Client: What is the target, and where is its binding site?

Consultant: It is an inhibitor I9 domain-containing protein from an unclassified Janthinobacterium, possibly just one domain of it. The site is mainly a helix and the loop that follows it.

Client: The target sequence is: MQIASAERHAYIVLLAEPPLASYTVQGQHLESDSEAARRYVLDLEEKQNAVLALLGNVPVQYHYTVTLNGFAALLTENEVSRLKVIPGVTQVSSATVEQVNGAAINNKQQ

The starting binder, a nanobody, is: EVQLVESGGGLVQAGGSLRLSCVASGITISSHVMAWYRQPPGNERDWVATISRRYILYADSVKGRFTVSRDNAKNTLYLQMNSLEPEDTATYYCWDGNSQIWGQGTLVTVSS

Here is the predicted structure of the unmutated complex.
């Protein structure tokens, strides 16, 4: 029996762009329900999906855009190693109990 | 219903060129993250290229030889493949990242 080295475990992957809550224009935050905020969230999601494409469509648990910028996904060790060398990926951490520093898990509302 | 239909595959000599097409329906590709993948015979599916509103990215193995593009009016994604090598032999798939739908694939065979 061939045991795949591709066991999947949950990871939190963070990207370099600031999440919505930290993003400022000329020192001012966007209003959370504004068109500019909505567009910025779409831009963050676009980058997240572009990174996910590099991995070959891995199972994604969550997308974070508000207090974090990134995603939670079920990844193999190979996929983790590949992520760590992608420009713009700043952190890849095991998510054994959702221990990411106080960030709310923000499934896309609506 | 989202559908992606690839075409343009075939047999080509090493050093030759092909252009693959992926016609989409049920989505507007201009607002989506779209990608090409390939699956060589007996191997896993590998990422080839991504195109979105802001990003165009390529696998190192195809940089300089392949160009991804789209025609938004025709809702069609393209992959121009130049300087083909036998190692490019694979079934090529179109993928919509937003809906996570795959096309059925088009076979490219590069002979030496």
């Amino acid at each position: 029996m061939q045991i795949a080295s591709a066991e999947r475990h949950a990871y939190i992957v963070l990207l370099a762009e600031p999440p919505l809550a930290s993003y400022t224009v000329q020192g001012q935050h966007l209003e959370s329900d504004s068109e500019a905020a909505r567009r910025y969230v779409l831009d963050l999601e676009e980058k997240q999906n572009a990174v996910l494409a590099l991995l070959g469509n891995v199972p994604v648990q969550y997308h974070y855009t508000v207090t974090l910028n990134g995603f939670a996904a079920l990844l193999t060790e190979n996929e983790v190693s590949r992520l760590k060398v992608i420009p713009g990926v700043t952190q890849v951490s095991s998510a054994t109990v959702e221990q990411v520093n106080g960030a709310a898990i923000n499934n896309k509302q609506q | 219903e989202v559908q992606l239909v690839e075409s343009g595959g075939g047999l080509v000599q090493a050093g030759g060129s092909l252009r693959l097409s992926c016609v989409a329906s049920g989505i507007t590709i201009s607002s989506h993250v779209m990608a090409w993948y390939r699956q060589p015979p007996g191997n896993e599916r590998d990422w080839v290229a991504t195109i979105s509103r802001r990003y165009i990215l390529y696998a190192d193995s195809v940089k300089g030889r392949f160009t991804v593009s789209r025609d938004n009016a025709k809702n069609t994604l393209y992959l121009q493949m130049n300087s083909l090598e036998p190692e490019d032999t694979a079934t090529y798939y179109c993928w919509d990242g937003n809906s996570q739908i795959w096309g059925q694939g088009t076979l490219v065979t590069v002979s030496s």

How do they meet?

Consultant: Structures and outcomes here are all computer predictions, with no lab measurement behind them. Numbering runs sequentially along each chain, without an antibody scheme. The binder's CDR2 loop faces the target's Asp43, Glu46 and Lys47, while binder framework and CDR3 residues reach the target's Ala53, Leu54, Gly56 and Asn57. Each trial makes one substitution in the binder and is compared with the running best.

Client: The first trial is Q100K, in CDR3. What happens?

Consultant: It is expected to enhance affinity. The binder's Gln100 only grazes the target's Asn57, whereas lysine donates a hydrogen bond to the target's Asn49 and rests against Val60. Its long, flexible chain and terminal amine probably suit this mixed polar and nonpolar spot. Q100K is carried forward as the running best.

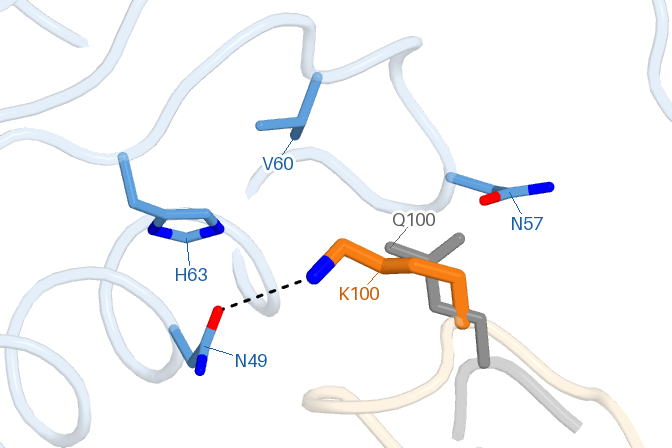
Q100K, with the old side chain gray, the new one orange, and the target's Asn49, Asn57, Val60 and His63 blue. Throughout, dashed lines are the polar contacts of just the one model drawn; only those that persist from model to model count as bonds in the text.

Client: What about V33H, in CDR1?

Consultant: This is expected to reduce affinity greatly. The binder's Val33 sits against the target's Glu46 and Asn49, and with histidine there is no reliable binding arrangement. A larger, polar ring may fit poorly so close to the helix.

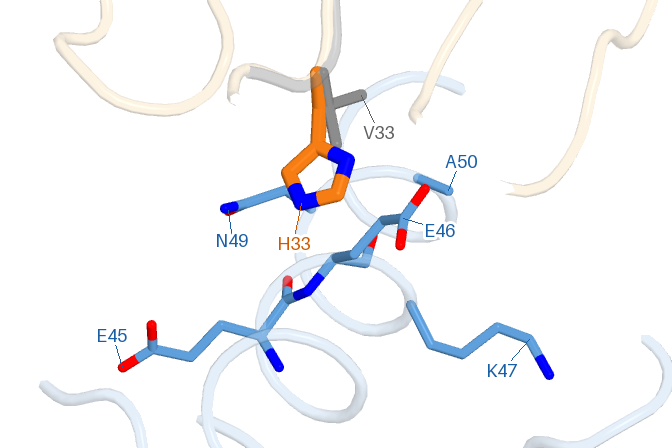
V33H laid onto the earlier design's pose, with target Glu45, Glu46, Lys47, Asn49 and Ala50.

Client: And K100Y, back in CDR3?

Consultant: It is expected to reduce affinity sharply. Tyrosine forms a hydrogen bond to the target's His63 but gives up lysine's contacts with Asn49 and Val60. The rigid ring apparently cannot do the flexible chain's job, so Lys100 stays.

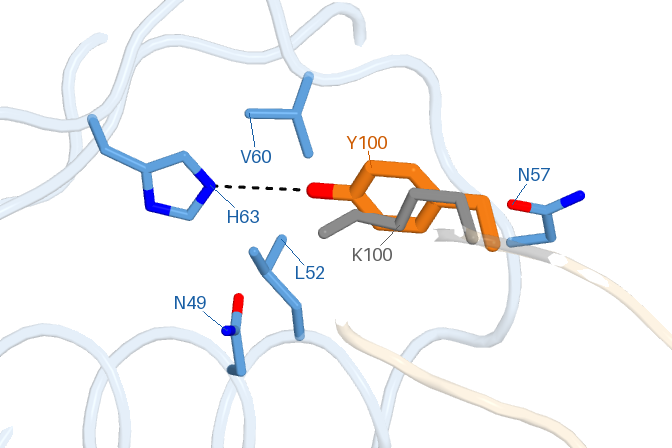
K100Y beside target Asn49, Leu52, Asn57, Val60 and His63.

Client: How does Y55Q fare, in CDR2?

Consultant: A large reduction in affinity is expected. The binder's Tyr55 lies against the target's Glu46 and Lys47, and the glutamine variant cannot be placed with confidence. Those charged residues have nonpolar stems, which an aromatic face may cover better than an amide does.

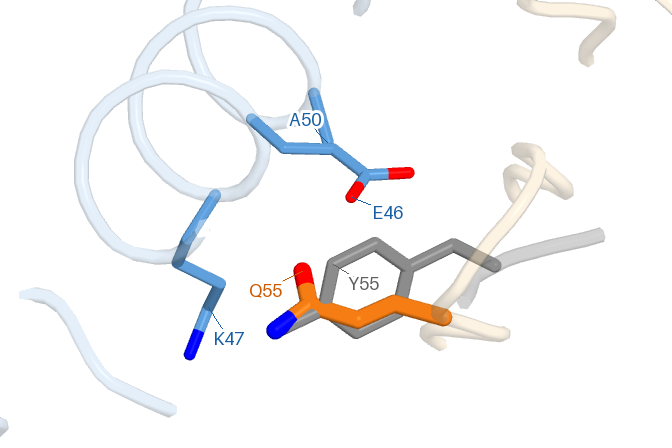
Y55Q beside target Glu46, Lys47 and Ala50.

Client: What does S52A do in the same loop?

Consultant: It is expected to reduce affinity by a wide margin. The binder's Ser52 touches the target's Glu46 and hydrogen-bonds to it; with alanine, the predicted complex becomes uncertain. Since the substitution removes only a hydroxyl, that bond is probably important.

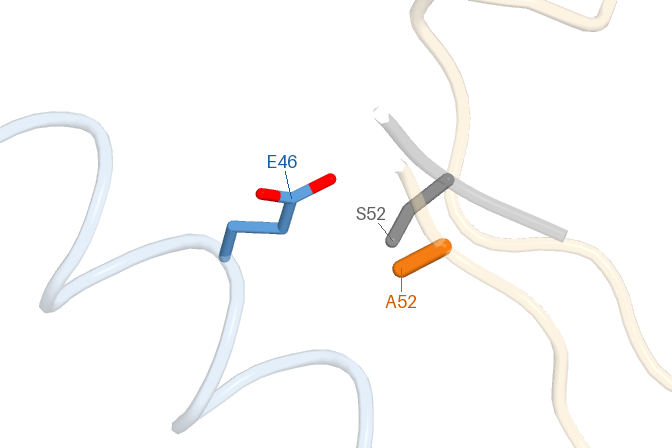
S52A beside target Glu46.

Client: Next is N98F, in CDR3.

Consultant: Affinity is expected to fall steeply. The binder's Asn98 only brushes the target's Asn49, yet phenylalanine leaves no dependable docking position. Such a faint contact does not explain the result.

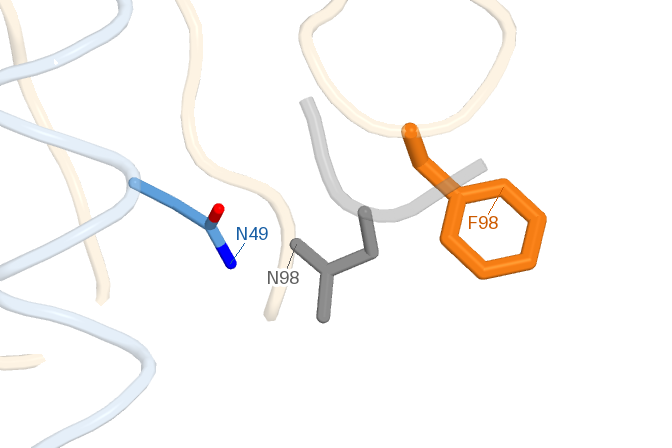
N98F beside target Asn49.

Client: And N98G, which removes that side chain?

Consultant: It too is expected to reduce affinity greatly. The light touch on the target's Asn49 gives way to an unresolved binding mode. With both a large and a tiny replacement faring poorly, crowding alone cannot be the reason.

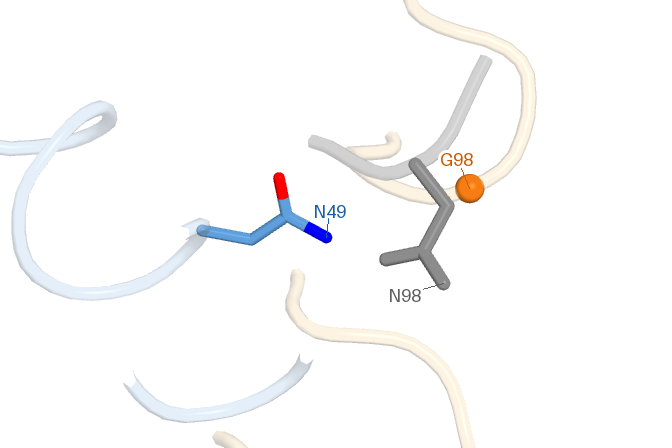
N98G laid onto the earlier design's pose, with target Asn49.

Client: What happens with Y55L?

Consultant: A major reduction in affinity is expected. No convincing interface replaces the one in which the binder's tyrosine covers the target's Glu46 and Lys47. Leucine is hydrophobic but branched and lacks a hydroxyl, which suggests that nonpolar character alone is insufficient.

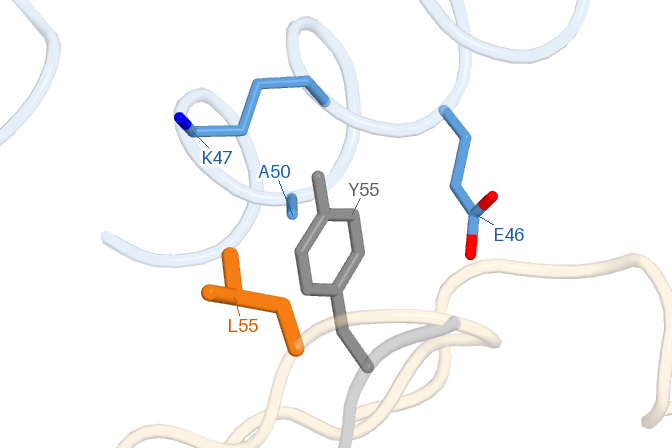
Y55L beside target Glu46, Lys47 and Ala50.

Client: And Y55K?

Consultant: That is also expected to reduce affinity sharply. Lysine could in principle pair with the target's Glu46, though Lys47 carries a like charge, and the model finds no trustworthy fit. Polar, aliphatic and positive replacements all lose out, pointing to tyrosine's broad ring, perhaps with its hydroxyl, as the useful feature.

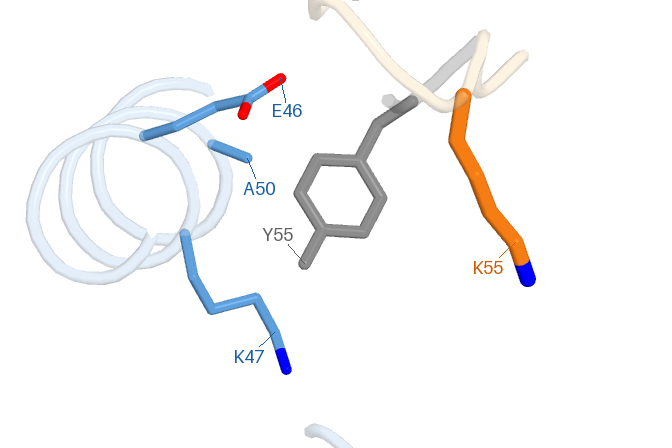
Y55K laid onto the earlier design's pose, with target Glu46, Lys47 and Ala50.

Client: What comes of V33T?

Consultant: It is expected to reduce affinity greatly. Threonine keeps valine's contact with the target's Asn49 but drops Glu46, and the binder's Lys100 loses its hydrogen bond to Asn49. New contacts do not compensate: the binder's Thr50 meets the target's Ala50 and Ala53, and the binder's Arg54 forms a salt bridge with the target's Asp43. Threonine is nearly valine's shape, so its polarity is the likely problem.

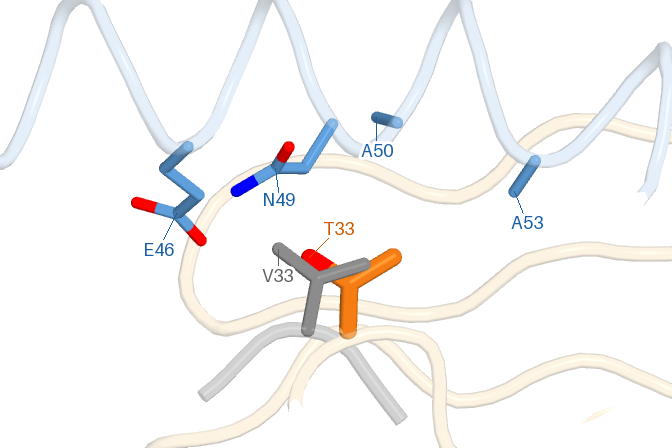
V33T beside target Glu46, Asn49, Ala50 and Ala53.

Client: How about W95I, at the base of CDR3?

Consultant: Expect a large reduction in affinity. The binder's Trp95 leans on the target's Ala53, while the isoleucine variant has no well-defined placement. Alanine protrudes very little, so covering it may take a ring as wide as tryptophan's.

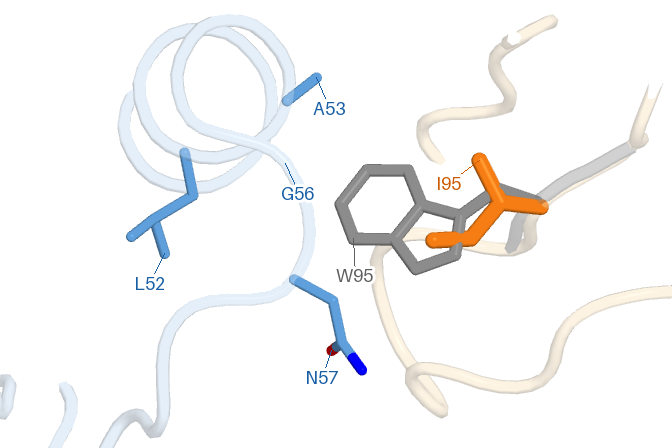
W95I laid onto the earlier design's pose, with target Leu52, Ala53, Gly56 and Asn57.

Client: What is the outcome of R53N, in CDR2?

Consultant: Affinity is expected to drop heavily. The binder's Arg53 forms salt bridges with the target's Asp43 and Glu46, and its backbone hydrogen-bonds to Glu46. With asparagine, the partners have no clear arrangement. Short and neutral, it presumably cannot engage both acidic groups.

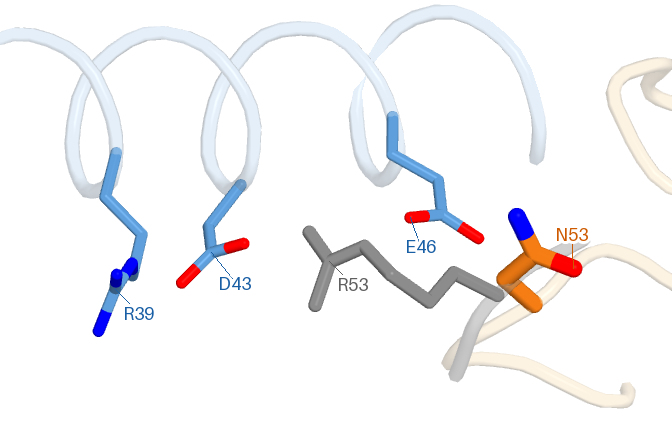
R53N beside target Arg39, Asp43 and Glu46.

Client: And R53Y?

Consultant: It is likewise expected to reduce affinity greatly. Tyrosine offers more reach than asparagine but cannot form arginine's salt bridges to the target's Asp43 and Glu46, and the docking is again unreliable. Both results suggest a need for positive charge here.

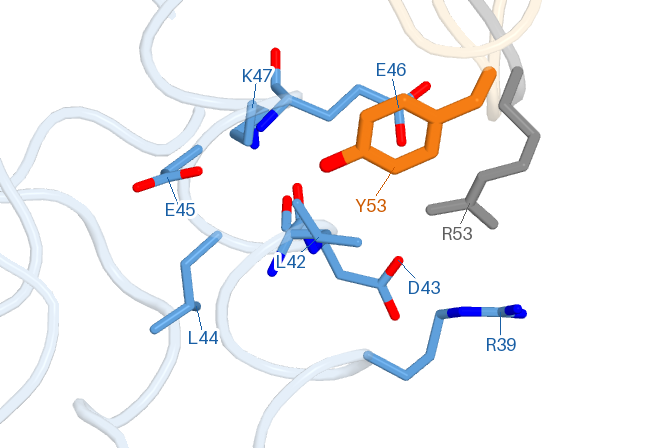
R53Y laid onto the earlier design's pose, with target Arg39, Asp43, Glu46 and neighboring residues.

Client: Where does N98T lead?

Consultant: To a large expected reduction in affinity. Threonine is polar and close to asparagine in size, yet no credible complex emerges. The marginal contact with the target's Asn49 explains none of the results here; the binder's Asn98 may instead support the shape of CDR3.

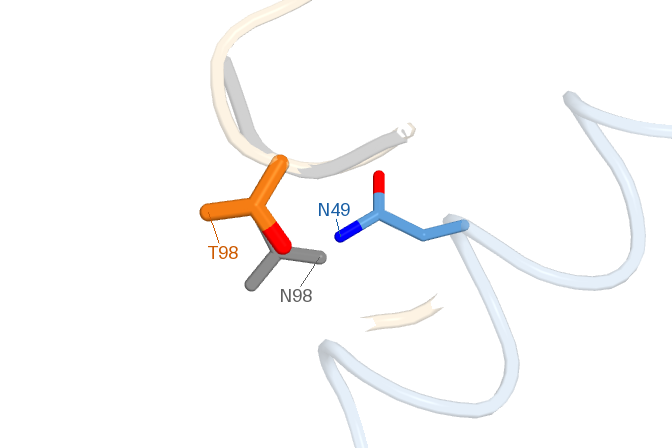
N98T laid onto the earlier design's pose, with target Asn49.

Client: What about G97Y, next door?

Consultant: This substitution is expected to enhance affinity. The binder's Gly97 hardly reaches the target's Asn49, whereas tyrosine lies across Asn49, Leu52 and Ala53, probably burying a largely nonpolar patch that glycine leaves open.

Other contacts shift too. The binder's Tyr37 gains a hydrogen bond to the backbone of the target's Leu54 and loses its packing against Gly56. The binder's Thr50 meets the target's Ala50, and the binder's Val33 leaves the target's Glu46. The binder's Arg54 trades a hydrogen bond to the backbone of the target's Asp43 for a salt bridge with that residue. G97Y joins Q100K in the running best.

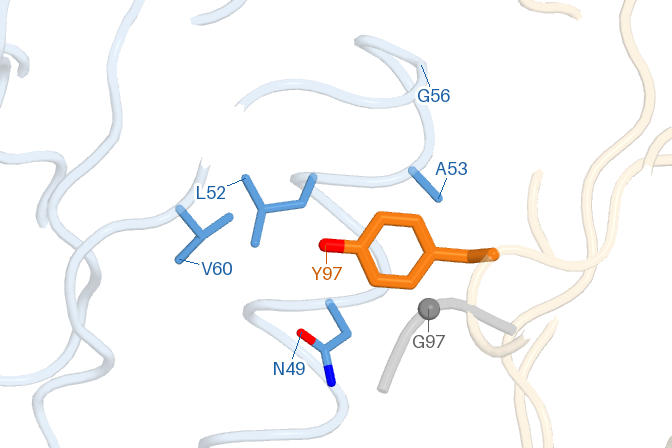
G97Y beside target Asn49, Leu52, Ala53, Gly56 and Val60.

Client: On that background, what does V33S do?

Consultant: It is expected to reduce affinity sharply. The binder's Val33 now touches the target's Asn49 and Ala50. Serine keeps Asn49 and hydrogen-bonds to the backbone of Ala50, and the binder's Arg53 gains packing against the target's Glu46. However, the binder's Leu57 loses the target's Ala50 and Val51. As with histidine and threonine, a polar group seems a poor exchange for valine's nonpolar fit.

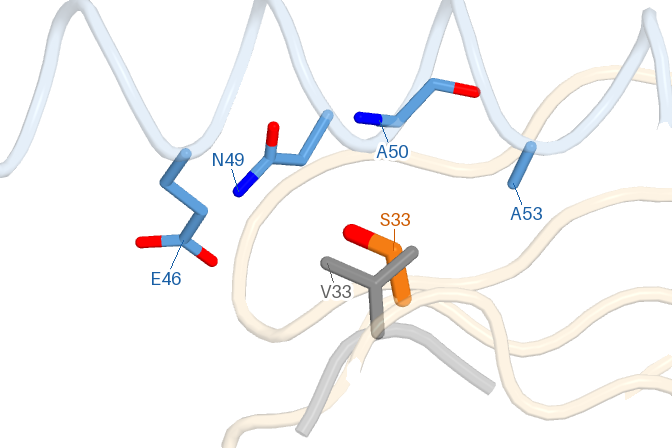
V33S beside target Glu46, Asn49, Ala50 and Ala53.

Client: And Y97D?

Consultant: A steep reduction in affinity is expected. Tyrosine's coverage of the target's Asn49, Leu52 and Ala53 is gone, and the model cannot settle on a complex. Even glycine allows one, so aspartate may add a penalty by bringing charge against a nonpolar patch.

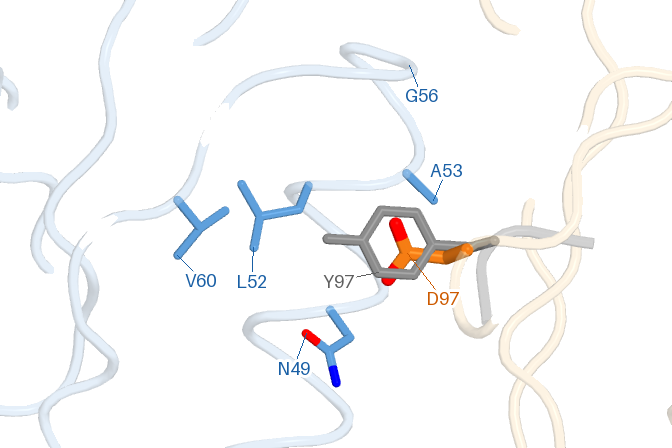
Y97D beside target Asn49, Leu52, Ala53, Gly56 and Val60.

Client: Which design is best overall?

Consultant: The one carrying Q100K and G97Y: EVQLVESGGGLVQAGGSLRLSCVASGITISSHVMAWYRQPPGNERDWVATISRRYILYADSVKGRFTVSRDNAKNTLYLQMNSLEPEDTATYYCWDYNSKIWGQGTLVTVSS

It is expected to enhance affinity greatly over the start, though its predicted interface is only moderately confident. In this model the binder's Lys100 rests against the target's Asn57, so its earlier hydrogen bond to Asn49 may not be a lasting feature.

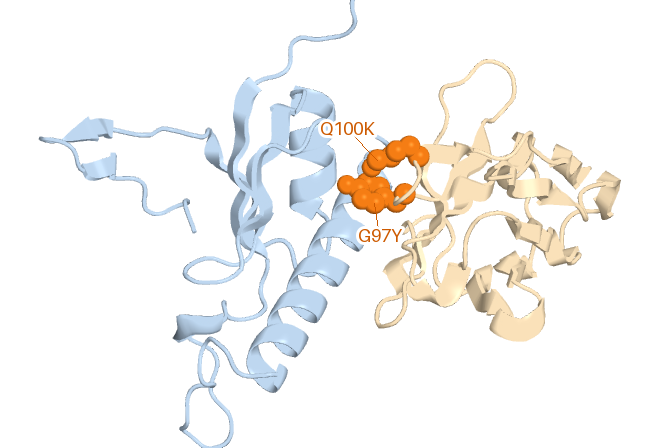
The whole final complex, target pale blue and binder pale orange, with side chains that differ from the start as orange spheres.

Client: So what does this target want from a binder?

Consultant: At the target's Asp43 and Glu46, the predictions favor positive charge and hydrogen-bond donors, supplied by the binder's Arg53 and Ser52. They also favor the aromatic Tyr55 of the binder over the target's Glu46 and Lys47.

Further along the helix, they favor nonpolar cover: the binder's compact Val33 at the target's Asn49 and Ala50, and the broad rings of the binder's Trp95 and Tyr97 around the target's Leu52 and Ala53. A flexible lysine is preferred at binder position 100. The binder's Tyr37, Trp47, Thr50, Arg54 and Leu57 also make contacts, but no substitution tests them.

In the binder, the predictions argue against polar residues at 33, losing the hydroxyl at 52 or the charge at 53, non-aromatic replacements at 55 or 95, aspartate at 97 and tyrosine at 100. They also favor keeping Asn98, however little it touches the target.